# A nanobody against a phosphopantetheine-binding protein

The target is a small phosphopantetheine-binding protein from Pseudomonadota, possibly one domain of a longer chain. The site combines a helical face, greasy with acidic borders, and an adjoining loop bearing both charges. All structures and binding outcomes here come from computation, not experiment.

Target sequence: METLELLQEFIKRRVPNPPENVTLESKLEEVGVDSLTLLDLMFDMEDKFGVRMPDDLPRPETVGELIEIFEKLKPADAAIPNE

Starting nanobody: QVQLQESGGGLVQAGGSLTLSCAVSGLNFILFAMGWFRQAPGKEREFVAAIDPRGRSTYYTDSVKGRFTISRDNAKNTVFLQMNSLKPEDTAVYYCAAQRARYTGVGLGPEDYKYWGQGTQVTVSS

Predicted structure:
Amino acid sequence: METLELLQEFIKRRVPNPPENVTLESKLEEVGVDSLTLLDLMFDMEDKFGVRMPDDLPRPETVGELIEIFEKLKPADAAIPNE
Amino acid sequence: QVQLQESGGGLVQAGGSLTLSCAVSGLNFILFAMGWFRQAPGKEREFVAAIDPRGRSTYYTDSVKGRFTISRDNAKNTVFLQMNSLKPEDTAVYYCAAQRARYTGVGLGPEDYKYWGQGTQVTVSS
């Protein structure tokens, strides 16, 4: 759920008229996440989580698939740094 | 199974045009800068063109500037090389290659590229 909230906020920043109801079944292209937006999102998440995307990850088509990728990659305690 | 598969090579007369394609599978294509290299018989593999993951920055060796155009289609996981005004000295095997890079820092040497295609022959007759 936290990752979904981060993604929803990212879409709001990048997409001028985002869909009101973004769900796990939503297609990324239909919510305004094209290949360039997805590229920017993947780089933003690498920076936020301090990880590197594997070379061979399949391209996600839905919001849920994208979230599954990020949940696999984020460190267990990556939600908020304690400092 | 990473695979880079070039196509579009062939025989063409000088002054002609060809479009090379490279279909990429087994990689998260949007994270990669893509490049084209070529190798003539008895010569080392040389840089031809490169394009960053976003498709915003392009790079060319001097001998092809103004004649060749690199482009990419991230939806089809494909990079292209449009070759116009071909000359006999463009005759070579052309290789597609991939490296991890962001918007900057795209390497132009073969040592910077991790994944390589099998090559496609381009022959330009006079």
């Amino acid at each position: 759920m936290e990752t979904l909230e981060l993604l929803q906020e990212f879409i709001k920043r990048r997409v001028p008229n985002p869909p009101e109801n973004v769900t796990l079944e939503s297609k990324l292209e239909e919510v305004g996440v094209d290949s360039l937006t997805l590229l920017d999102l993947m780089f933003d998440m690498e920076d936020k989580f301090g990880v590197r995307m594997p070379d061979d990850l399949p391209r996600p088509e839905t919001v849920g698939e994208l979230i599954e990728i990020f949940e696999k990659l984020k460190p267990a305690d990556a939600a908020i740094p304690n400092e | 199974q990473v695979q880079l598969q070039e196509s579009g090579g062939g025989l063409v007369q000088a002054g002609g045009s060809l479009t090379l394609s490279c279909a990429v599978s087994g990689l998260n294509f949007i994270l990669f800068a893509m490049g084209w290299f070529r190798q003539a018989p008895g010569k080392e593999r040389e840089f031809v063109a490169a394009i960053d993951p976003r498709g915003r920055s392009t790079y060319y060796t001097d001998s092809v500037k103004g004649r060749f155009t690199i482009s990419r289609d991230n939806a089809k996981n494909t990079v292209f090389l449009q070759m116009n005004s071909l000359k006999p000295e463009d005759t070579a095997v052309y290789y597609c290659a991939a490296q991890r890079a962001r918007y900057t820092g795209v390497g132009l040497g073969p040592e910077d590229y991790k994944y390589w295609g099998q090559g496609t022959q381009v022959t330009v007759s006079s």

Numbering runs sequentially along each chain, without an antibody scheme. The target's helical face spans S35 to D47, and its loop R52 to P60. In the starting model, the nanobody's CDR1 lies across both, CDR2 sits by target L36, L39 and D40, and CDR3 reaches target F43, E46, D47 and D55. Every mutation is in the nanobody, and each mutant is made from and compared with the baseline, the best design so far.

## CDR1 and CDR3 across the site

The first mutant combines L27R, L31V and Y103W, and predicted binding is sharply reduced. No reliable pose emerges, so only the old contacts can guide us. Valine shortens a side chain that reached target M42, F43 and M53, tryptophan removes the hydroxyl of a tyrosine bonded to target D40, and arginine puts a charge where leucine lay against target D55. Any of these could be responsible.

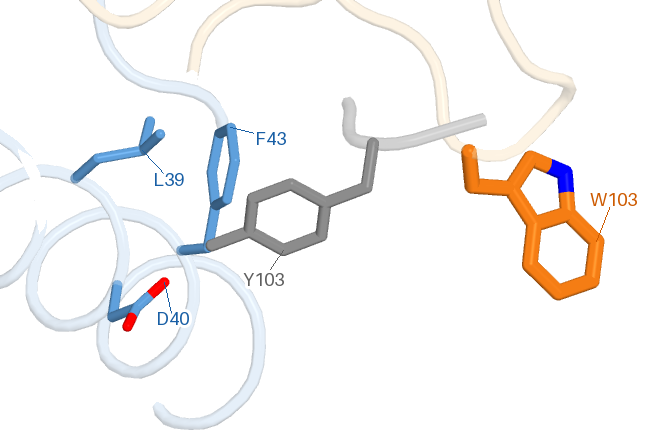
Y103W laid onto the earlier pose near target L39, D40 and F43, with the old side chain gray, the new one orange and target residues blue. In every panel, a dashed line is a polar contact in that particular model; some don't hold up in repeat predictions, and the text doesn't count them.

With N28F, L31M and Y103H, predicted binding is improved. Binder N28 offered only a backbone hydrogen bond to target D55. Phenylalanine keeps it and spreads over target L38, M42, L57, R59 and P60. Binder M31 lies on target L39 and M42, giving up F43 and M53. Binder H103 stays against target F43 and bonds to D47 instead of D40, while binder R102 loses target F43 and E46. Burying the new ring is the likeliest gain, though nothing isolates it. All three mutations enter the baseline.

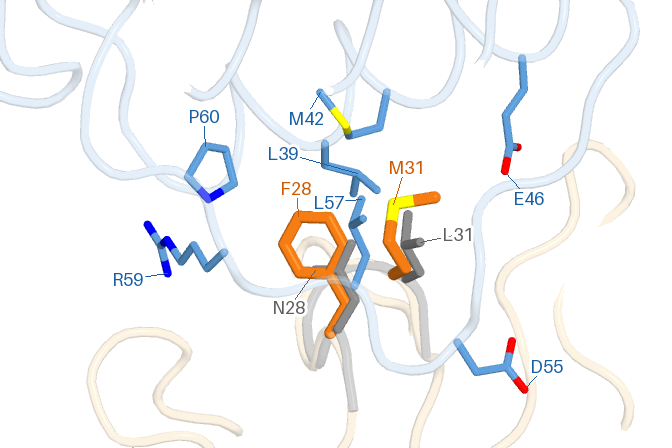
N28F and L31M among target L39, M42, D55, L57, R59 and P60.

Next come G26H, F28L and R100F, which are predicted to destabilize the complex severely, leaving no dependable pose. Binder R100 formed salt bridges with target E46 and D55 and a hydrogen bond to the M53 backbone, none of which a phenyl ring can supply. Leucine also offers less surface at 28, and histidine adds bulk where glycine only grazed target D55 and D56.

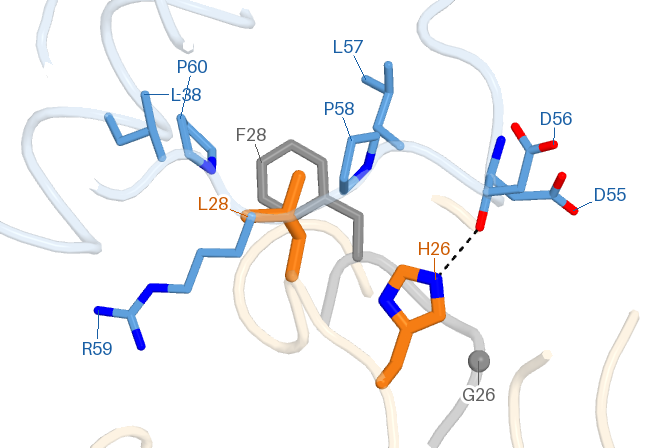
F28L and G26H beside target L38, D55, D56, L57 and R59.

The mutant carrying F28N, M31Y and H103Y is far inferior by the score. Two mutations are reversions, making this the starting nanobody with tyrosine at 31. The start has a defined pose and this mutant does not, which suggests that a rigid, polar-tipped ring fits poorly by target L39 and M42.

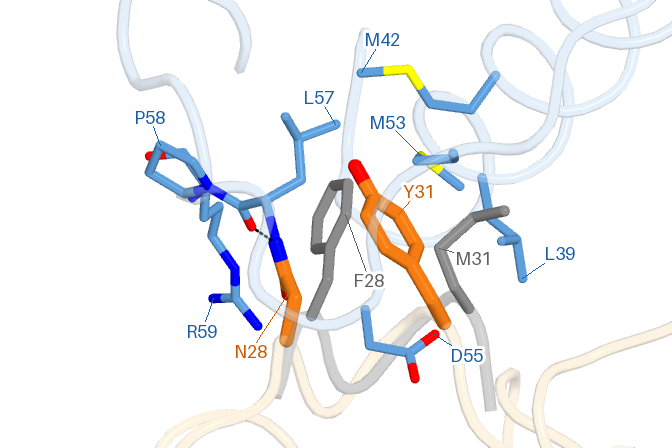
F28N and M31Y near target L39, M42, M53, D55 and L57.

## The helical face and its borders

G26N, I30H and H103D together are expected to hurt badly. The placement becomes uncertain, but the old contacts suggest two problems. Histidine brings polarity to where binder I30 touched target L38 and L39, and aspartate puts a negative charge where binder H103 bonded to the acidic target D47.

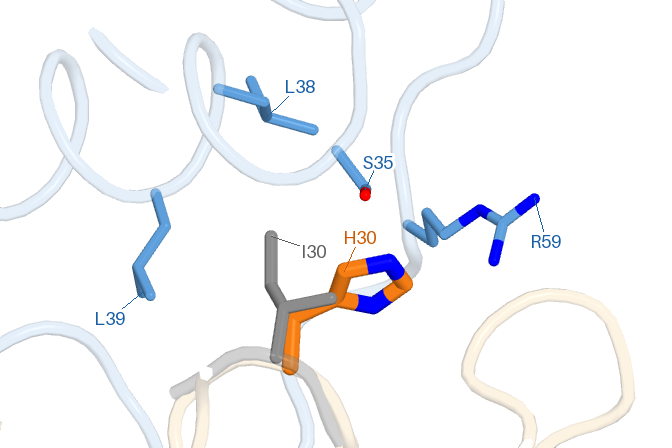
I30H beside target S35, L38, L39 and R59.

The combination I30L, T104P and D112E is superior by the score. Binder L30 keeps target L38 and trades L39 for S35 and R59. Binder positions 104 and 112 make no lasting target contact before or after. Elsewhere, binder M31 regains target M53 and binder R102 recovers F43 and E46, while binder F28 leaves target L38 and binder H103 leaves F43. A subtle reshaping of CDR3 is plausible, but the contacts do not identify the cause. All three mutations are carried forward.

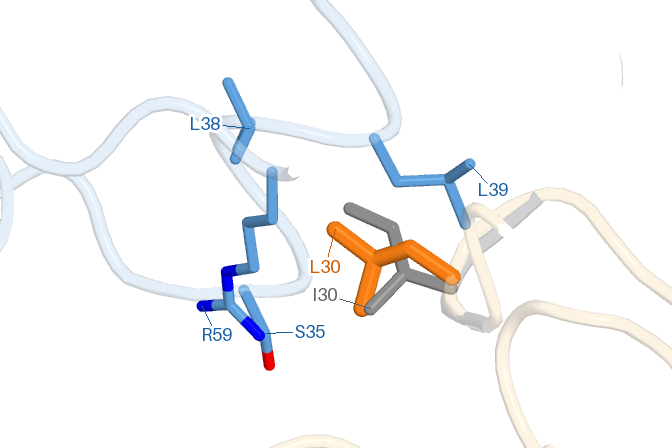
I30L with target S35, L38, L39 and R59.

Predicted binding drops steeply with G26Q, L30Y and F32L, and the nanobody finds no settled position. Tyrosine may be too large for the spot leucine held by target S35, L38 and R59. Binder position 32 also loses the ring that rested against target D55, so the blame cannot be assigned.

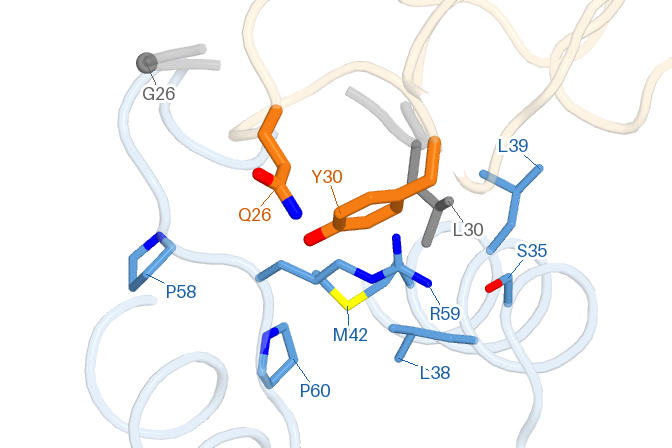
L30Y and G26Q near target S35, L38, L39, R59 and P60.

## Around the target loop

L27Y, F28P and Y115S make a mutant that is much inferior by the score and cannot be placed reliably. All three old residues touched target D55. Proline removes both the ring and the backbone NH at 28, endangering the main-chain hydrogen bond, and serine is probably too short to replace the bond from binder Y115.

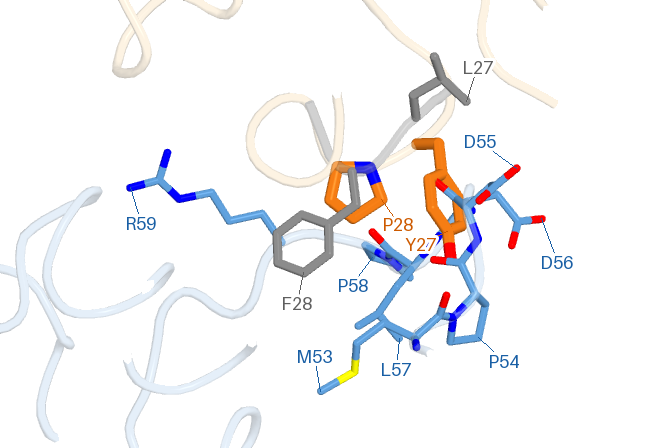
F28P and L27Y laid onto the earlier pose beside target D55, D56, L57 and R59.

Combining G26S, F28H and K114N is predicted to destabilize the complex greatly, with no clear pose. Histidine keeps a ring at 28, but a more polar one, presumably less suited to target M42, L57 and P60. Asparagine cannot reproduce the salt bridge from binder K114 to target D55.

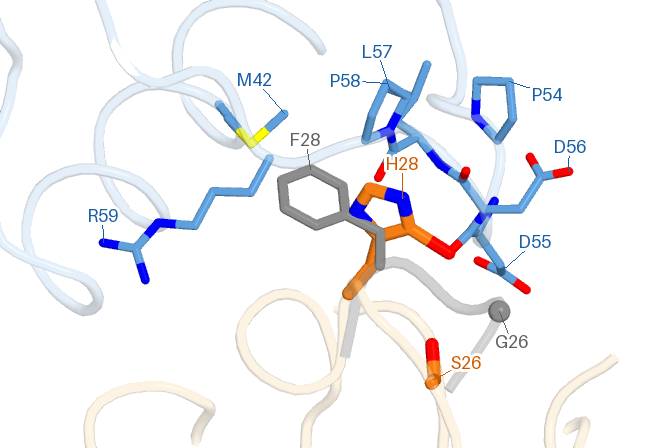
F28H and G26S by target M42, D55, D56, L57 and R59.

For L30A, R100K and Y115T, predicted binding is heavily reduced and the pose is unresolved. Lysine preserves the charge at 100 but lacks the broad guanidinium group that lets arginine engage target E46, D55 and the M53 backbone together. Alanine and threonine also shorten side chains that reached target L38 and D55, respectively.

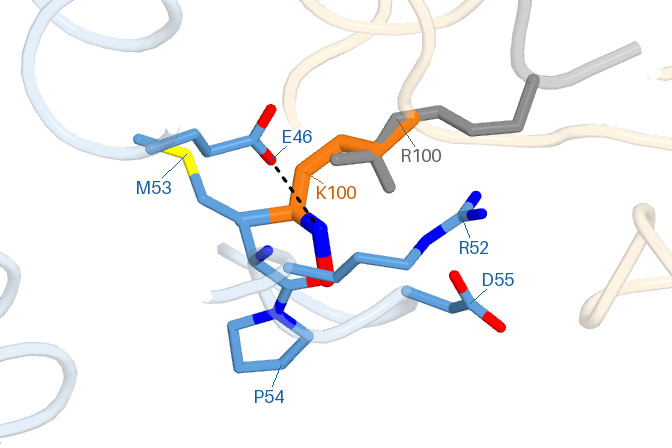
R100K among target E46, R52, M53 and D55.

## CDR2 and its neighbors around F43 of the target

The mutations L27I, P53W and Y115F are expected to hurt a great deal, and no trustworthy pose remains. Binder P53 fitted against target L39 and F43, where tryptophan may crowd the helix or alter the CDR2 turn. Phenylalanine at 115 deletes the hydroxyl that bonded to target D55, a neighbor also of binder L27.

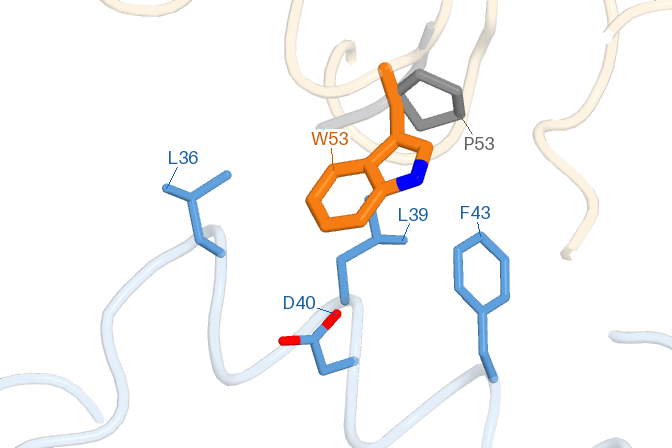
P53W next to target L36, L39, D40 and F43.

F28L, L30I and M31F leave the design far inferior by the score, without a convincing placement. Every residue stays hydrophobic, so shape is the probable issue. Leucine covers less of the target loop than phenylalanine, and a stiff ring at 31 may not follow target M42, F43 and M53 as methionine does. Isoleucine at 30 was already accommodated in earlier models.

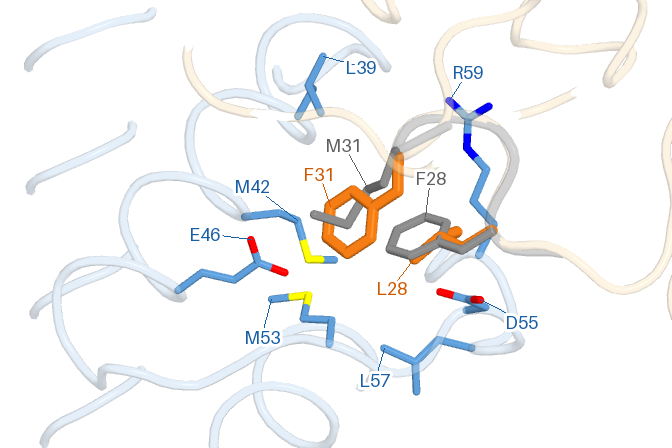
F28L and M31F near target L39, M42, M53, D55 and L57.

With P53M, R100K and R102Y, predicted binding is greatly reduced. Here the model does yield a pose. Binder K100 keeps target D55 and the M53 backbone but loses the salt bridge to E46. Binder Y102 rests against target F43 and R52, forfeiting the bridges to E46 and D47. Binder M53 keeps target F43 but loses L39, which binder R54 now touches. Leaving the helix's acidic end without its partners is the most likely cost.

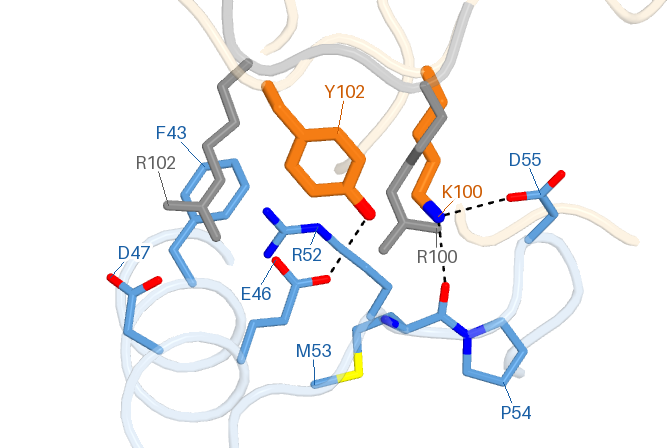
R100K and R102Y among target F43, E46, D47, R52 and D55.

## CDR1 between the target's loop and helix

F32Y alone is predicted to destabilize the complex severely. Binder F32 lay against target D55, and adding just a hydroxyl leaves no credible pose. The old contact does not explain this, though the hydroxyl might crowd the binder side chains gathered around that aspartate.

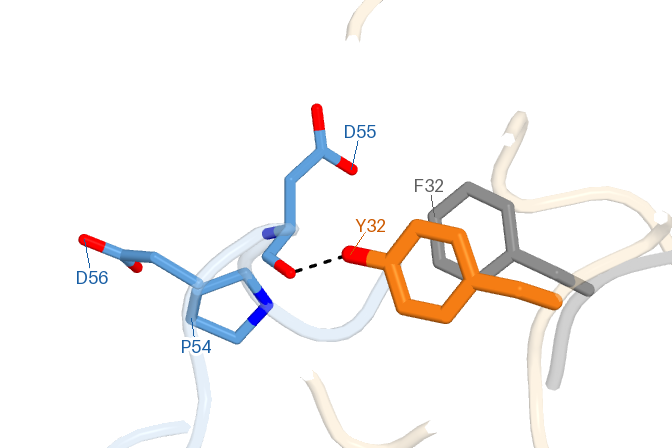
F32Y beside target P54, D55 and D56.

A mutant with F28G, L30T and P53W is expected to hurt substantially, and its position is indeterminate. Glycine strips away the ring that covered target M42, L57, R59 and P60, and threonine brings a hydroxyl near target L38. Tryptophan again replaces the compact proline by target L39 and F43.

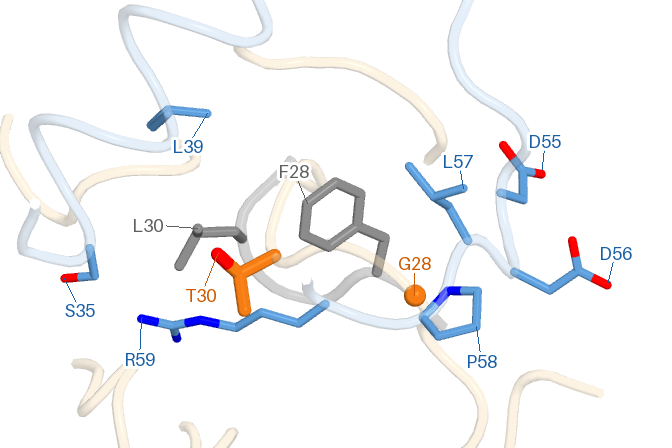
F28G and L30T laid onto the earlier pose near target S35, L39, D55, L57 and R59.

L30M by itself leaves predicted binding essentially unchanged. Methionine keeps target L38 and R59 and exchanges S35 for L39. One medium-sized hydrophobic side chain apparently serves as well as the other, and the baseline keeps leucine.

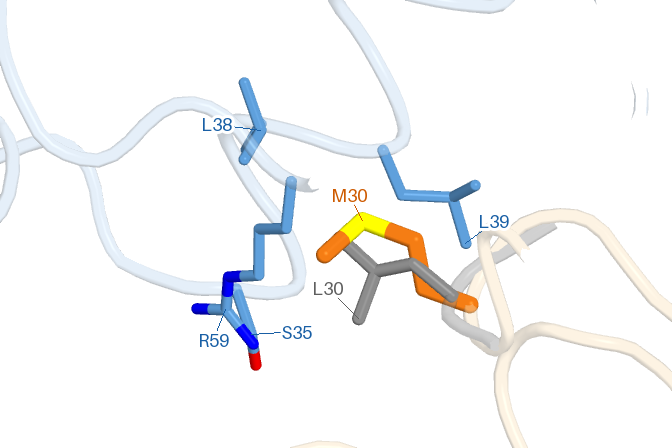
L30M against target S35, L38, L39 and R59.

The single mutation L30I is superior by the score and joins the baseline. Isoleucine leaves target S35 and R59 to sit on L38 and L39. Methionine also reached L39 without benefit, so the advantage may lie in isoleucine's stiffer, branched shape. This reversion also implies that the earlier gain with I30L came from its companions, T104P and D112E, individually or together.

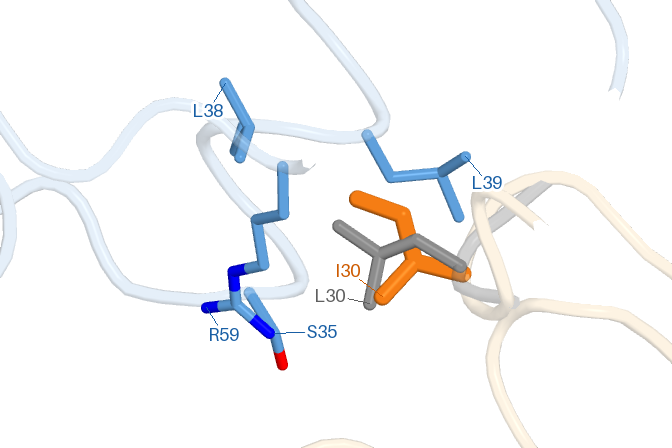
L30I against target S35, L38, L39 and R59.

## The assembled interface

That mutant is the best design of the run, far superior to the start by the score, although its predicted interface is only moderately confident. It carries N28F, L31M, Y103H, T104P and D112E.

Final nanobody: QVQLQESGGGLVQAGGSLTLSCAVSGLFFIMFAMGWFRQAPGKEREFVAAIDPRGRSTYYTDSVKGRFTISRDNAKNTVFLQMNSLKPEDTAVYYCAAQRARHPGVGLGPEEYKYWGQGTQVTVSS

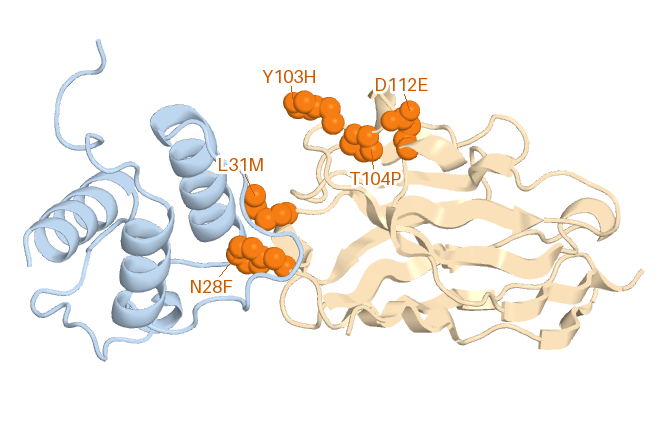
The final complex, with the target pale blue, the nanobody pale orange and side chains that differ from the start as orange spheres.

The predictions favor a hydrophobic CDR1 bridging the target's helix and loop. Binder F28 covers target L38, M42, L57, R59 and P60 while its backbone bonds to D55. Isoleucine is preferred at 30, on target L38 and L39, and a flexible methionine at 31 fits M42, F43 and M53. In CDR2, the compact P53 sits on target L39.

Around that core, the models favor positive charges and hydrogen-bond donors facing the target's acids. Binder R54 pairs with target D40, R102 with E46 and D47, and R100 with E46 and D55, despite nearby target R52. Target D55 also receives binder K114 and the hydroxyl of Y115, with binder L27 and F32 alongside. Binder H103, P104 and E112 make no steady contact in the final model, so any contribution is probably indirect.

The clearest things to avoid are tyrosine at binder position 32 and, less directly, at 31. The predictions also disfavor replacing binder G26, F28 or P53, putting rings at 30, and removing the arginines or the partners of target D55, but those mutations came in combinations, so their individual costs remain uncertain.